# Designing a minibinder against the acid stress chaperone HdeA

Target, HdeA from Mycobacteriaceae: MKRLAVAVAASTMVLISGCSGASNDGGDTTCKDFLAMRVNDKDAAVAKMLKRREARNASTGDVDDKRTLLIGLCQPDDKQGTKISDLA

Starting binder, 71 residues: NFEEEFKKFVEEMKGKPLSKDEAEKAFLRLYRRFREYRRRNGGDDEDDKRFEKEMFSMFYDILEEIEKREQ

This is the structural model for those sequences.
Amino acid sequence: MKRLAVAVAASTMVLISGCSGASNDGGDTTCKDFLAMRVNDKDAAVAKMLKRREARNASTGDVDDKRTLLIGLCQPDDKQGTKISDLA
Amino acid sequence: NFEEEFKKFVEEMKGKPLSKDEAEKAFLRLYRRFREYRRRNGGDDEDDKRFEKEMFSMFYDILEEIEKREQ
């Protein structure tokens, strides 16, 4: 009897497993999602955005600068659906 | 003070053929000075937050003007 409850839960978890929702969207990240990120994840998204633009790794200083700028530019309510690559 | 200094920054950026990256670095230099000064003087109240929003709003307009010139 108790084994049936475990099997149902395991089957449900297997069906929803394997999504790539942990991916870094880089410059395609919306302001809403960007502002909700931890600092390290913000920096990863910015680094990916800048690498695509310049075809090389951005410096730590350039990433820090852009993150600081985007946090401020993303604040207005009408920017929450805007991609960070479209702001800076 | 910083409000007047920022207004001068805005006027200079409108008149100069700076790149987007150059304008961003110049803005961030001024913004970081503002944050450090307020931190040392106990600021971070609602007036500081309002001015910060104004700084970024006006700088967004500068970035749009730069993109038009770089077309």

The site is largely helical. Target Thr68, Leu69, Gly72 and Leu73 form a mostly nonpolar patch, with charged residues such as Asp65, Lys66, Lys79 and Asp86 around it. The binder meets this surface with its second and third helices.

Every structure and every effect on binding described here is a computed prediction, not a measurement. Each step makes one or more substitutions in the working design, meaning the best binder so far, and is judged against it.

## Step 1: F59K

Binder Phe59, in helix 3, rests against target Leu69. Replacing it with lysine is predicted to impair binding severely, and the substitution is dropped. The variant has no reliably modelled binding mode. A likely reason is the cost of taking a charged group out of water and placing it against a leucine.

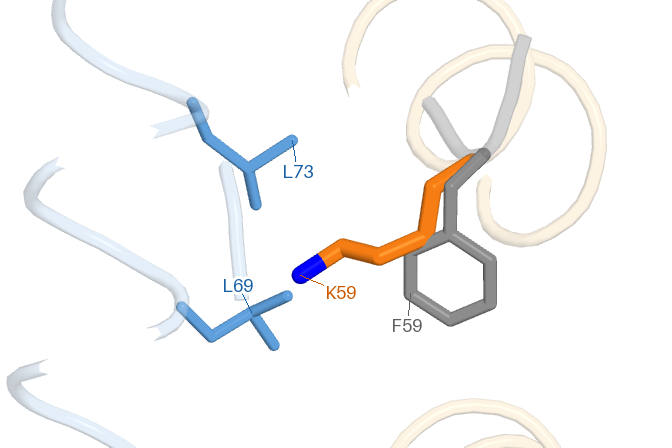
F59K laid onto the earlier design's pose, with the old side chain in gray, the new one in orange, and target Leu69 and Leu73 in blue. These views use one predicted model apiece and draw its polar contacts as dashes; some don't hold up in repeat predictions, and the text doesn't count them.

## Step 2: F56D

Binder Phe56, also in helix 3, covers target Leu69, Gly72 and Leu73. With aspartate here, predicted affinity falls sharply, so Phe56 stays. Again, no trustworthy arrangement emerges. Glycine leaves room on a helix surface for a broad ring, and a short, charged aspartate is probably ill suited to filling it.

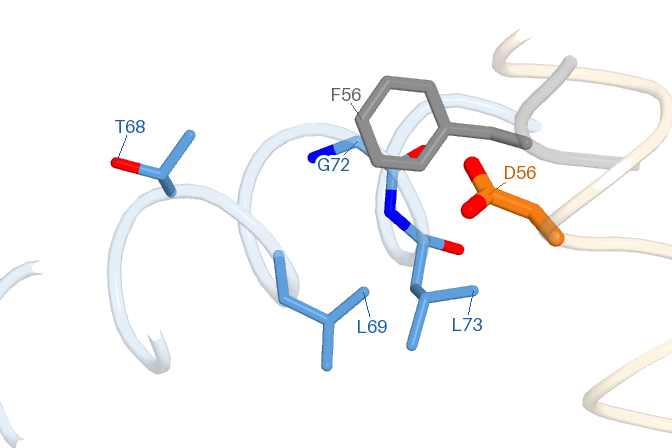
F56D beside target Thr68, Leu69, Gly72 and Leu73.

## Step 3: F27R/Y60T

Binder Phe27, in helix 2, touches target Leu69, while binder Tyr60, in helix 3, lies against target Leu73, Lys79 and Leu87. The pair is predicted to destabilize the complex greatly and is discarded. The binder cannot be placed with confidence. Burying arginine's charge and losing aromatic surface are both plausible causes, which this step cannot separate.

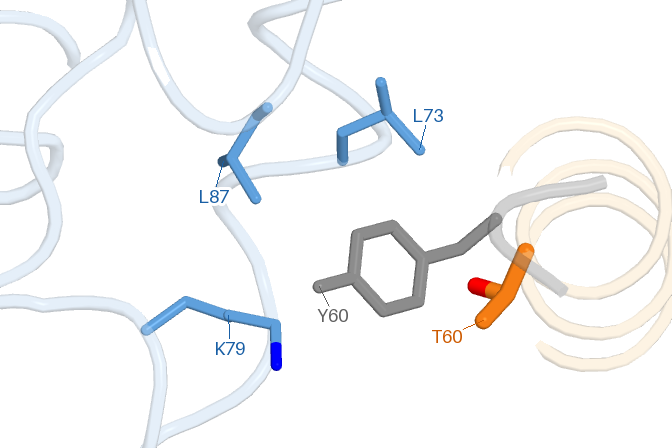
Y60T laid onto the earlier design's pose, with target Leu73, Lys79 and Leu87.

## Step 4: F59L

Binder Phe59, the neighbor of target Leu69, now becomes leucine. This is predicted to improve binding, and F59L enters the working design. Leu59 contacts target Leu73 instead, while binder Tyr60 loses its contact with that residue. Taken with F59K, the result suggests that this position needs a nonpolar side chain but not a ring.

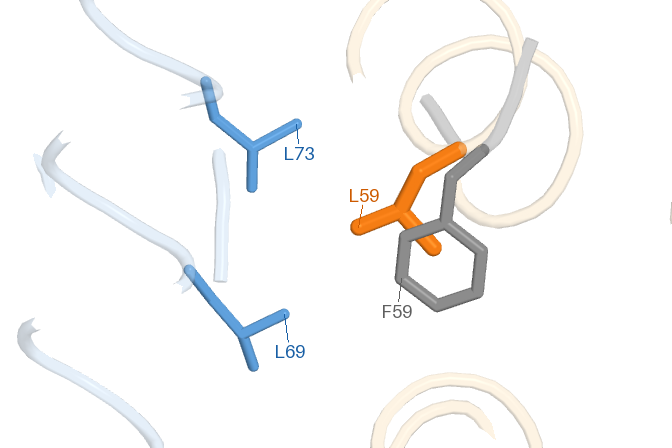
F59L near target Leu69 and Leu73.

## Step 5: P17R/E67K

Neither binder Pro17, in a loop, nor binder Glu67, in helix 3, has a lasting contact with the target. Predicted affinity rises, and both substitutions are carried forward.

Arg17 finds no steady partner, but Lys67 forms a hydrogen bond to the backbone of target Asp86. Lysine can donate to a carbonyl oxygen, as glutamate cannot, which may explain the gain, though this step alone cannot assign credit. Binder Lys20 also gains a hydrogen bond to the backbone of target Ala88, while approaching the like charge of target Lys66.

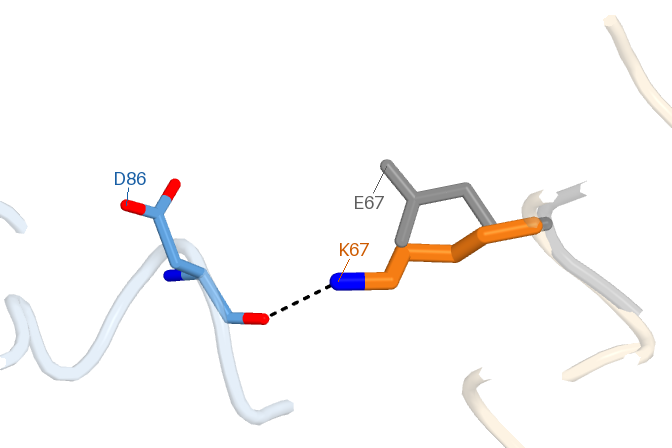
E67K with target Asp86.

## Step 6: E24D/L28I

In helix 2, binder Glu24 forms a salt bridge with target Lys66 and touches target Leu69. Binder Leu28 sits against target Asp65, Thr68 and Leu69. These substitutions are predicted to impair binding greatly, and neither is kept.

Both new residues retain their packing partners, but the salt bridge disappears, probably because aspartate is shorter. Binder Lys67 also loses its hydrogen bond, while binder Tyr60 regains target Leu73. Chemically similar side chains can still differ in reach and shape.

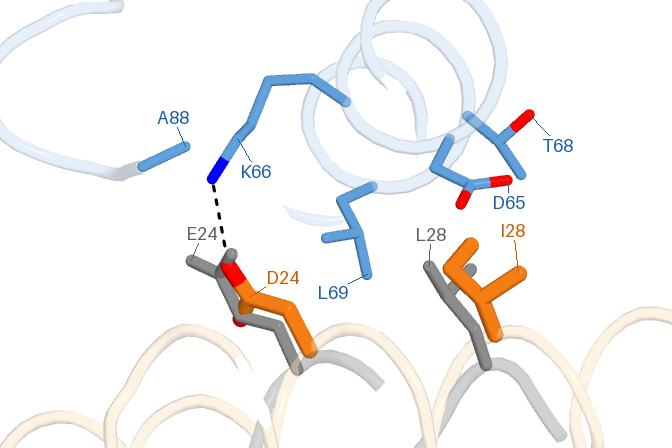
E24D/L28I among target Asp65, Lys66, Thr68, Leu69 and Ala88.

## Step 7: G43A

Binder Gly43 lies in a loop and has no regular target partner. Predicted affinity is essentially unchanged, and glycine is retained. Alanine makes no steady contact either, and the loop apparently accommodates its methyl group.

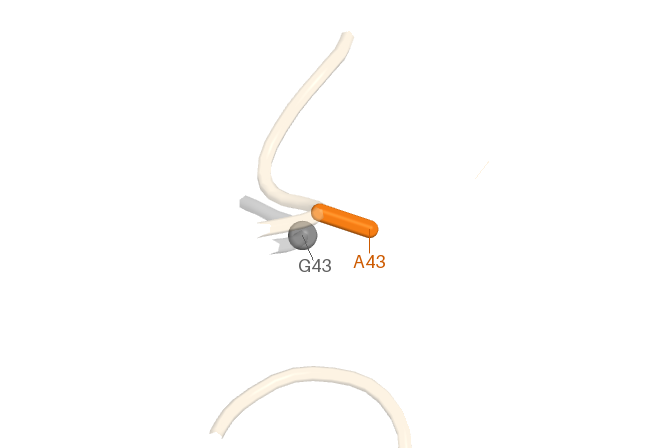
G43A, with no target residue close enough to draw.

## Step 8: F27L

The ring of binder Phe27 leans on target Leu69. Leucine in its place is predicted to destabilize the complex severely, so the ring stays.

Leu27 still reaches target Leu69, but other contacts rearrange. Binder Lys20, Phe56 and Leu59 lose their packing against target Ala88, Leu69 and Leu73, respectively. Binder Tyr31 picks up target Gly72, and binder Glu52 and Lys53 meet target Gln75. Phenylalanine therefore seems to help seat both helices.

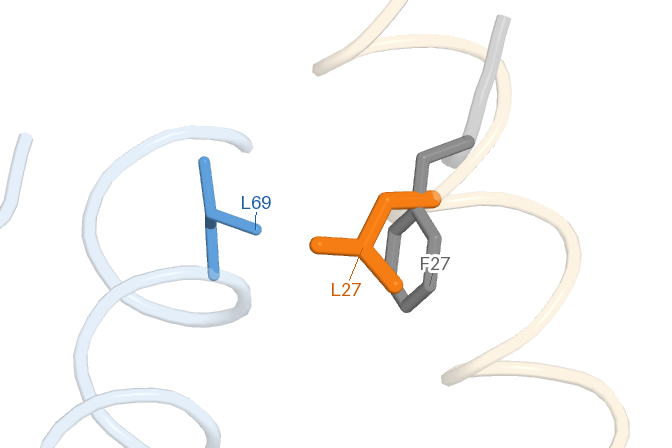
F27L next to target Leu69.

## Step 9: F56H/Y60W

Binder Phe56 spans target Leu69, Gly72 and Leu73, and binder Tyr60 touches target Lys79 and Leu87. Predicted affinity falls steeply, and the pair is rejected. His56 keeps only target Gly72, whereas Trp60 holds the tyrosine's partners and adds target Leu73. Poor coverage of the leucines by the smaller, more polar histidine is a likely cause, although tryptophan may contribute.

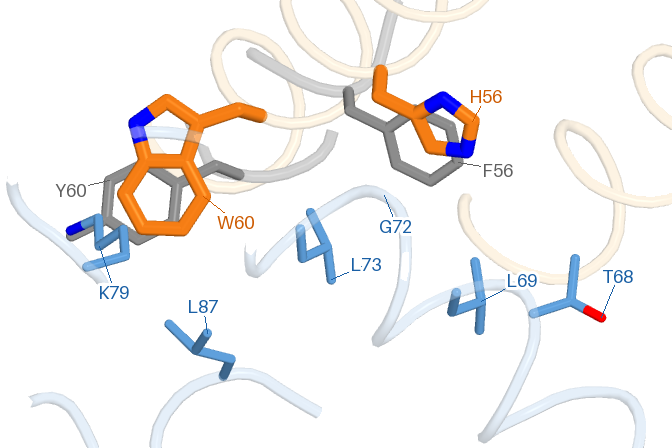
F56H/Y60W with target Thr68, Leu69, Gly72, Leu73, Lys79 and Leu87.

## Step 10: F27M/F56Y

Binder Phe27 and Phe56 share target Leu69, and the latter also covers target Gly72 and Leu73. The change is predicted to impair binding strongly, and both phenylalanines remain.

The binder shifts on the target. Met27 only grazes target Leu69, and Tyr56 contacts target Gly72 and Gln75, leaving the leucines. Target Leu73 meets binder Tyr60 and Leu63 in place of Leu59. Either methionine's flexibility or tyrosine's hydroxyl could drive the movement.

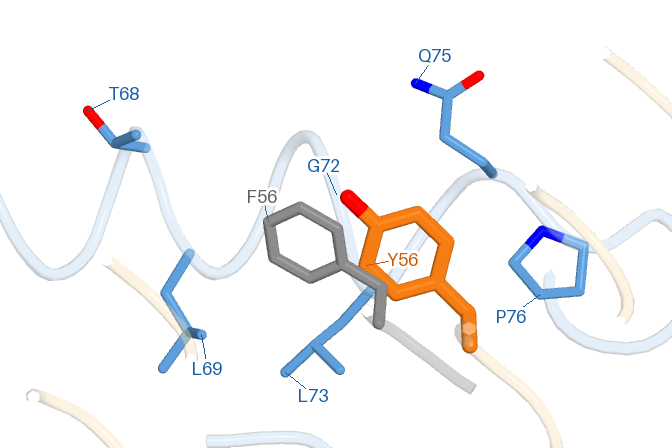
F56Y near target Thr68, Leu69, Gly72, Leu73, Gln75 and Pro76.

## Step 11: E64K/E70N

Binder Glu64 and Glu70 belong to helix 3, and neither engages the target consistently. The substitutions leave predicted binding about the same and are not adopted. Lys64 and Asn70 also lack steady partners, which suggests that simply making this helix more positive achieves little.

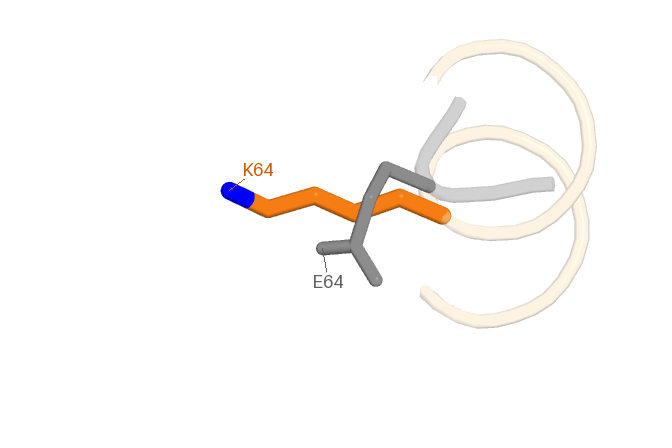
E64K, with no target residue near enough to show.

## Step 12: F56W

Binder Phe56, lying over target Leu69, Gly72 and Leu73, becomes tryptophan. The predicted stability of the complex hardly changes, and the working design keeps phenylalanine. Trp56 preserves the same contacts, although binder Phe27 loses touch with target Leu69. A larger ring seems acceptable when it still covers this nonpolar patch.

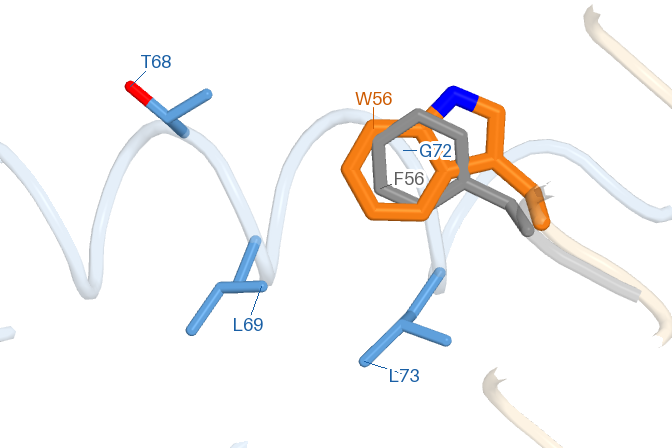
F56W beside target Thr68, Leu69, Gly72 and Leu73.

## Step 13: K67E

Binder Lys67, hydrogen bonded to the backbone of target Asp86, reverts to glutamate while binder Arg17 stays in place. Predicted affinity falls, so lysine is kept. Glu67 has no stable contact: it cannot donate the bond and may be repelled by the target aspartate. This reversal isolates position 67 and supports a role for lysine in the gain at step 5.

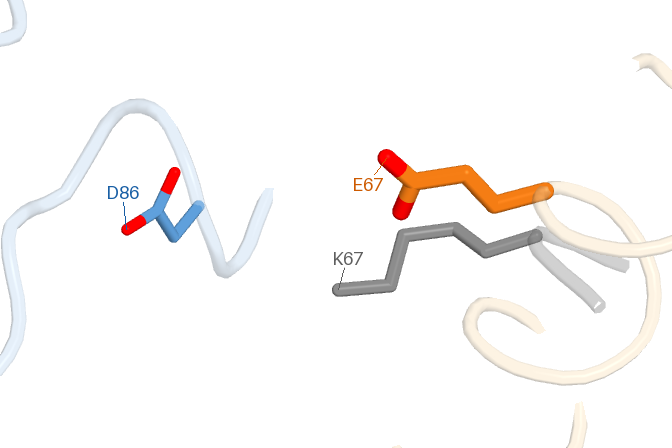
K67E with target Asp86.

## Step 14: V10A/F51M

Binder Val10, in helix 1, and Phe51, in helix 3, make no sustained contact with the target. Together the substitutions are predicted to stabilize the complex, and both join the working design. Ala10 and Met51 make no such contact either, so the interface does not explain the gain. An adjustment of the binder's own packing is possible, but neither substitution can be credited alone.

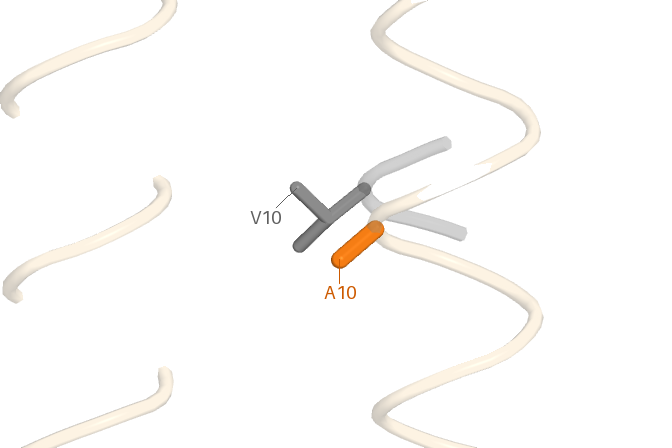
V10A, with no target residue within drawing range.

## Step 15: E24T

Binder Glu24 pairs with target Lys66 and rests on target Leu69. Threonine here is predicted to impair binding and is set aside. Thr24 maintains the leucine contact but cannot form the salt bridge. Since aspartate also loses that bridge in step 6, the position probably needs both negative charge and sufficient length.

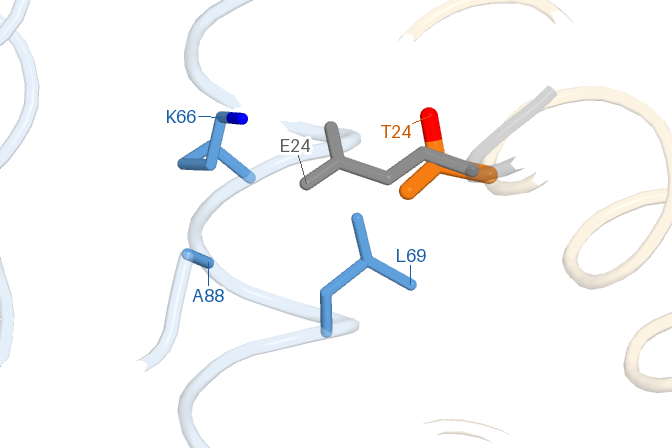
E24T near target Lys66, Leu69 and Ala88.

## Step 16: D61L

Binder Asp61, in helix 3, has no persistent target contact. With leucine, predicted affinity stays roughly level, and the working design is unchanged. Leu61 gains no steady partner, so its added nonpolar surface presumably goes unused.

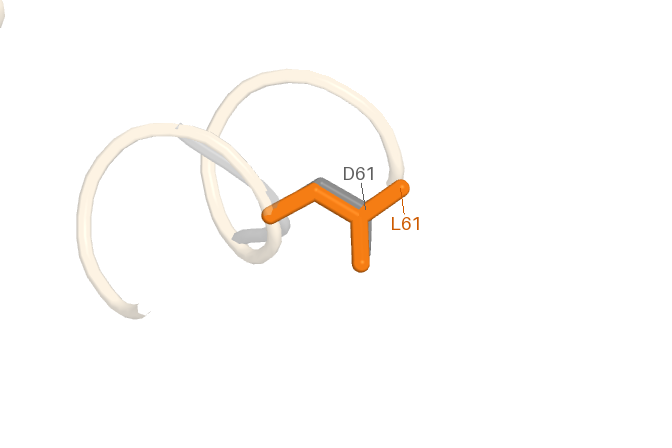
D61L, with no target residue close enough to appear.

## Step 17: L63R/K67L

In helix 3, binder Leu63 just brushes target Leu73 and Leu87, and binder Lys67 bonds to the backbone of target Asp86. The pair is predicted to destabilize the complex greatly and is dropped.

Arg63 lies against target Leu73 and hydrogen bonds to the backbone of target Leu87. Binder Tyr60 gains packing and a backbone hydrogen bond with target Leu73, and binder Lys20 leaves the like charge of target Arg53. However, Leu67 has no steady partner, and binder Lys20 and Leu59 lose their packing against target Ala88 and Leu73, respectively. The losses, perhaps with the cost of a charge beside leucines, appear to outweigh the new bonds.

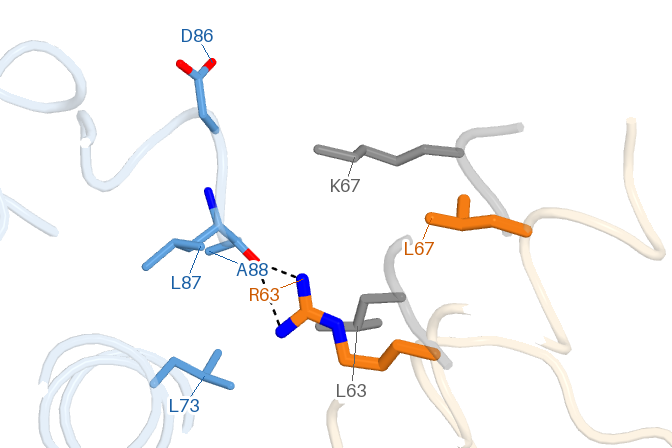
L63R/K67L with target Leu73, Asp86, Leu87 and Ala88.

## Step 18: F27I/Y60T

Binder Phe27 contacts target Leu69, and binder Tyr60 contacts target Lys79 and Leu87. Predicted affinity falls, and both aromatic residues are retained.

Ile27 still meets target Leu69, while Thr60 touches target Leu73 and Lys79 but misses Leu87. Binder Phe56 loses target Leu69, and binder Lys20 lets go of target Ala88. Binder Tyr31 gains target Ile71 and Gly72, and binder Arg32 forms a salt bridge with target Asp64. The rearrangement resembles that of F27L, again suggesting a positioning role for the ring. The penalty is milder than for F27R/Y60T, as expected if charge at position 27 is costly, although the working design has since changed.

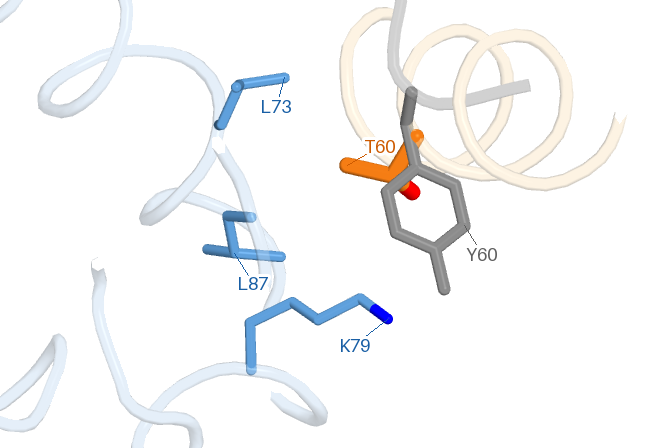
Y60T beside target Leu73, Lys79 and Leu87.

## Step 19: E24D/L28G

Binder Glu24 bridges to target Lys66 and touches target Leu69, while binder Leu28 fits against target Asp65, Thr68 and Leu69. The substitutions are predicted to impair binding severely and are not kept. No dependable model of the complex results, so new contacts cannot be read. Glycine removes the packing side chain and tends to weaken helices, which probably compounds the shorter reach of aspartate.

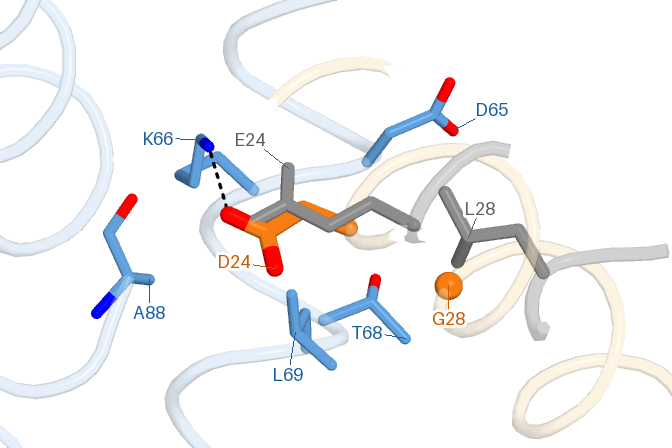
E24D/L28G with target Asp65, Lys66, Thr68, Leu69 and Ala88.

## The resulting design

The best design overall carries V10A/P17R/F51M/F59L/E67K, from steps 4, 5 and 14. Its interface is modelled with confidence, and it is predicted to bind far better than the starting design.

Final sequence: NFEEEFKKFAEEMKGKRLSKDEAEKAFLRLYRRFREYRRRNGGDDEDDKRMEKEMFSMLYDILEEIKKREQ

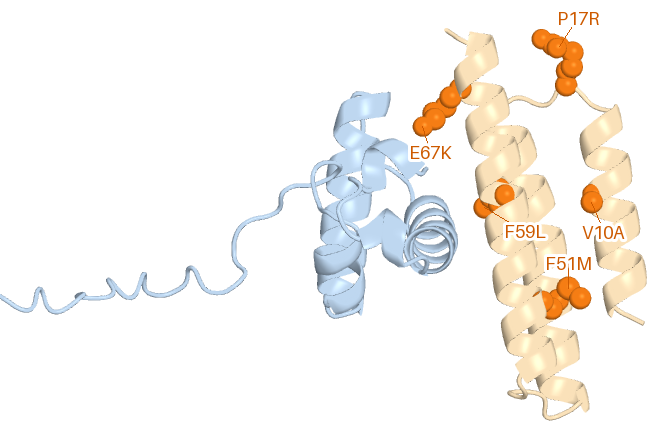
The whole final complex, with the target in pale blue, the binder in pale orange, and side chains that differ from the start as orange spheres.

## What this target wants from a binder

The predictions favor a well-fitted nonpolar cover over target Leu69, Gly72 and Leu73. On the binder, that means phenylalanine at position 27, phenylalanine or tryptophan at 56, and leucine at 59. Binder Leu28 and Tyr60 extend the packing and appear worth keeping, although they are only ever changed alongside other residues.

Around this patch, the predictions favor long polar side chains with specific partners: binder Glu24 for target Lys66, and binder Lys67 for the backbone of target Asp86. Binder Lys20, Tyr31 and Arg32 contact target Ala88, Thr68 and Asp65, respectively, but their importance is untested. Away from the interface, V10A/F51M is favored as a pair, while G43A, D61L and E64K/E70N make little predicted difference.

The predictions argue against putting charge into the nonpolar patch, replacing the ring at binder position 27, using smaller or more polar residues at 56, and shortening the glutamate at 24. New contacts are best judged together with whatever they displace elsewhere in the interface.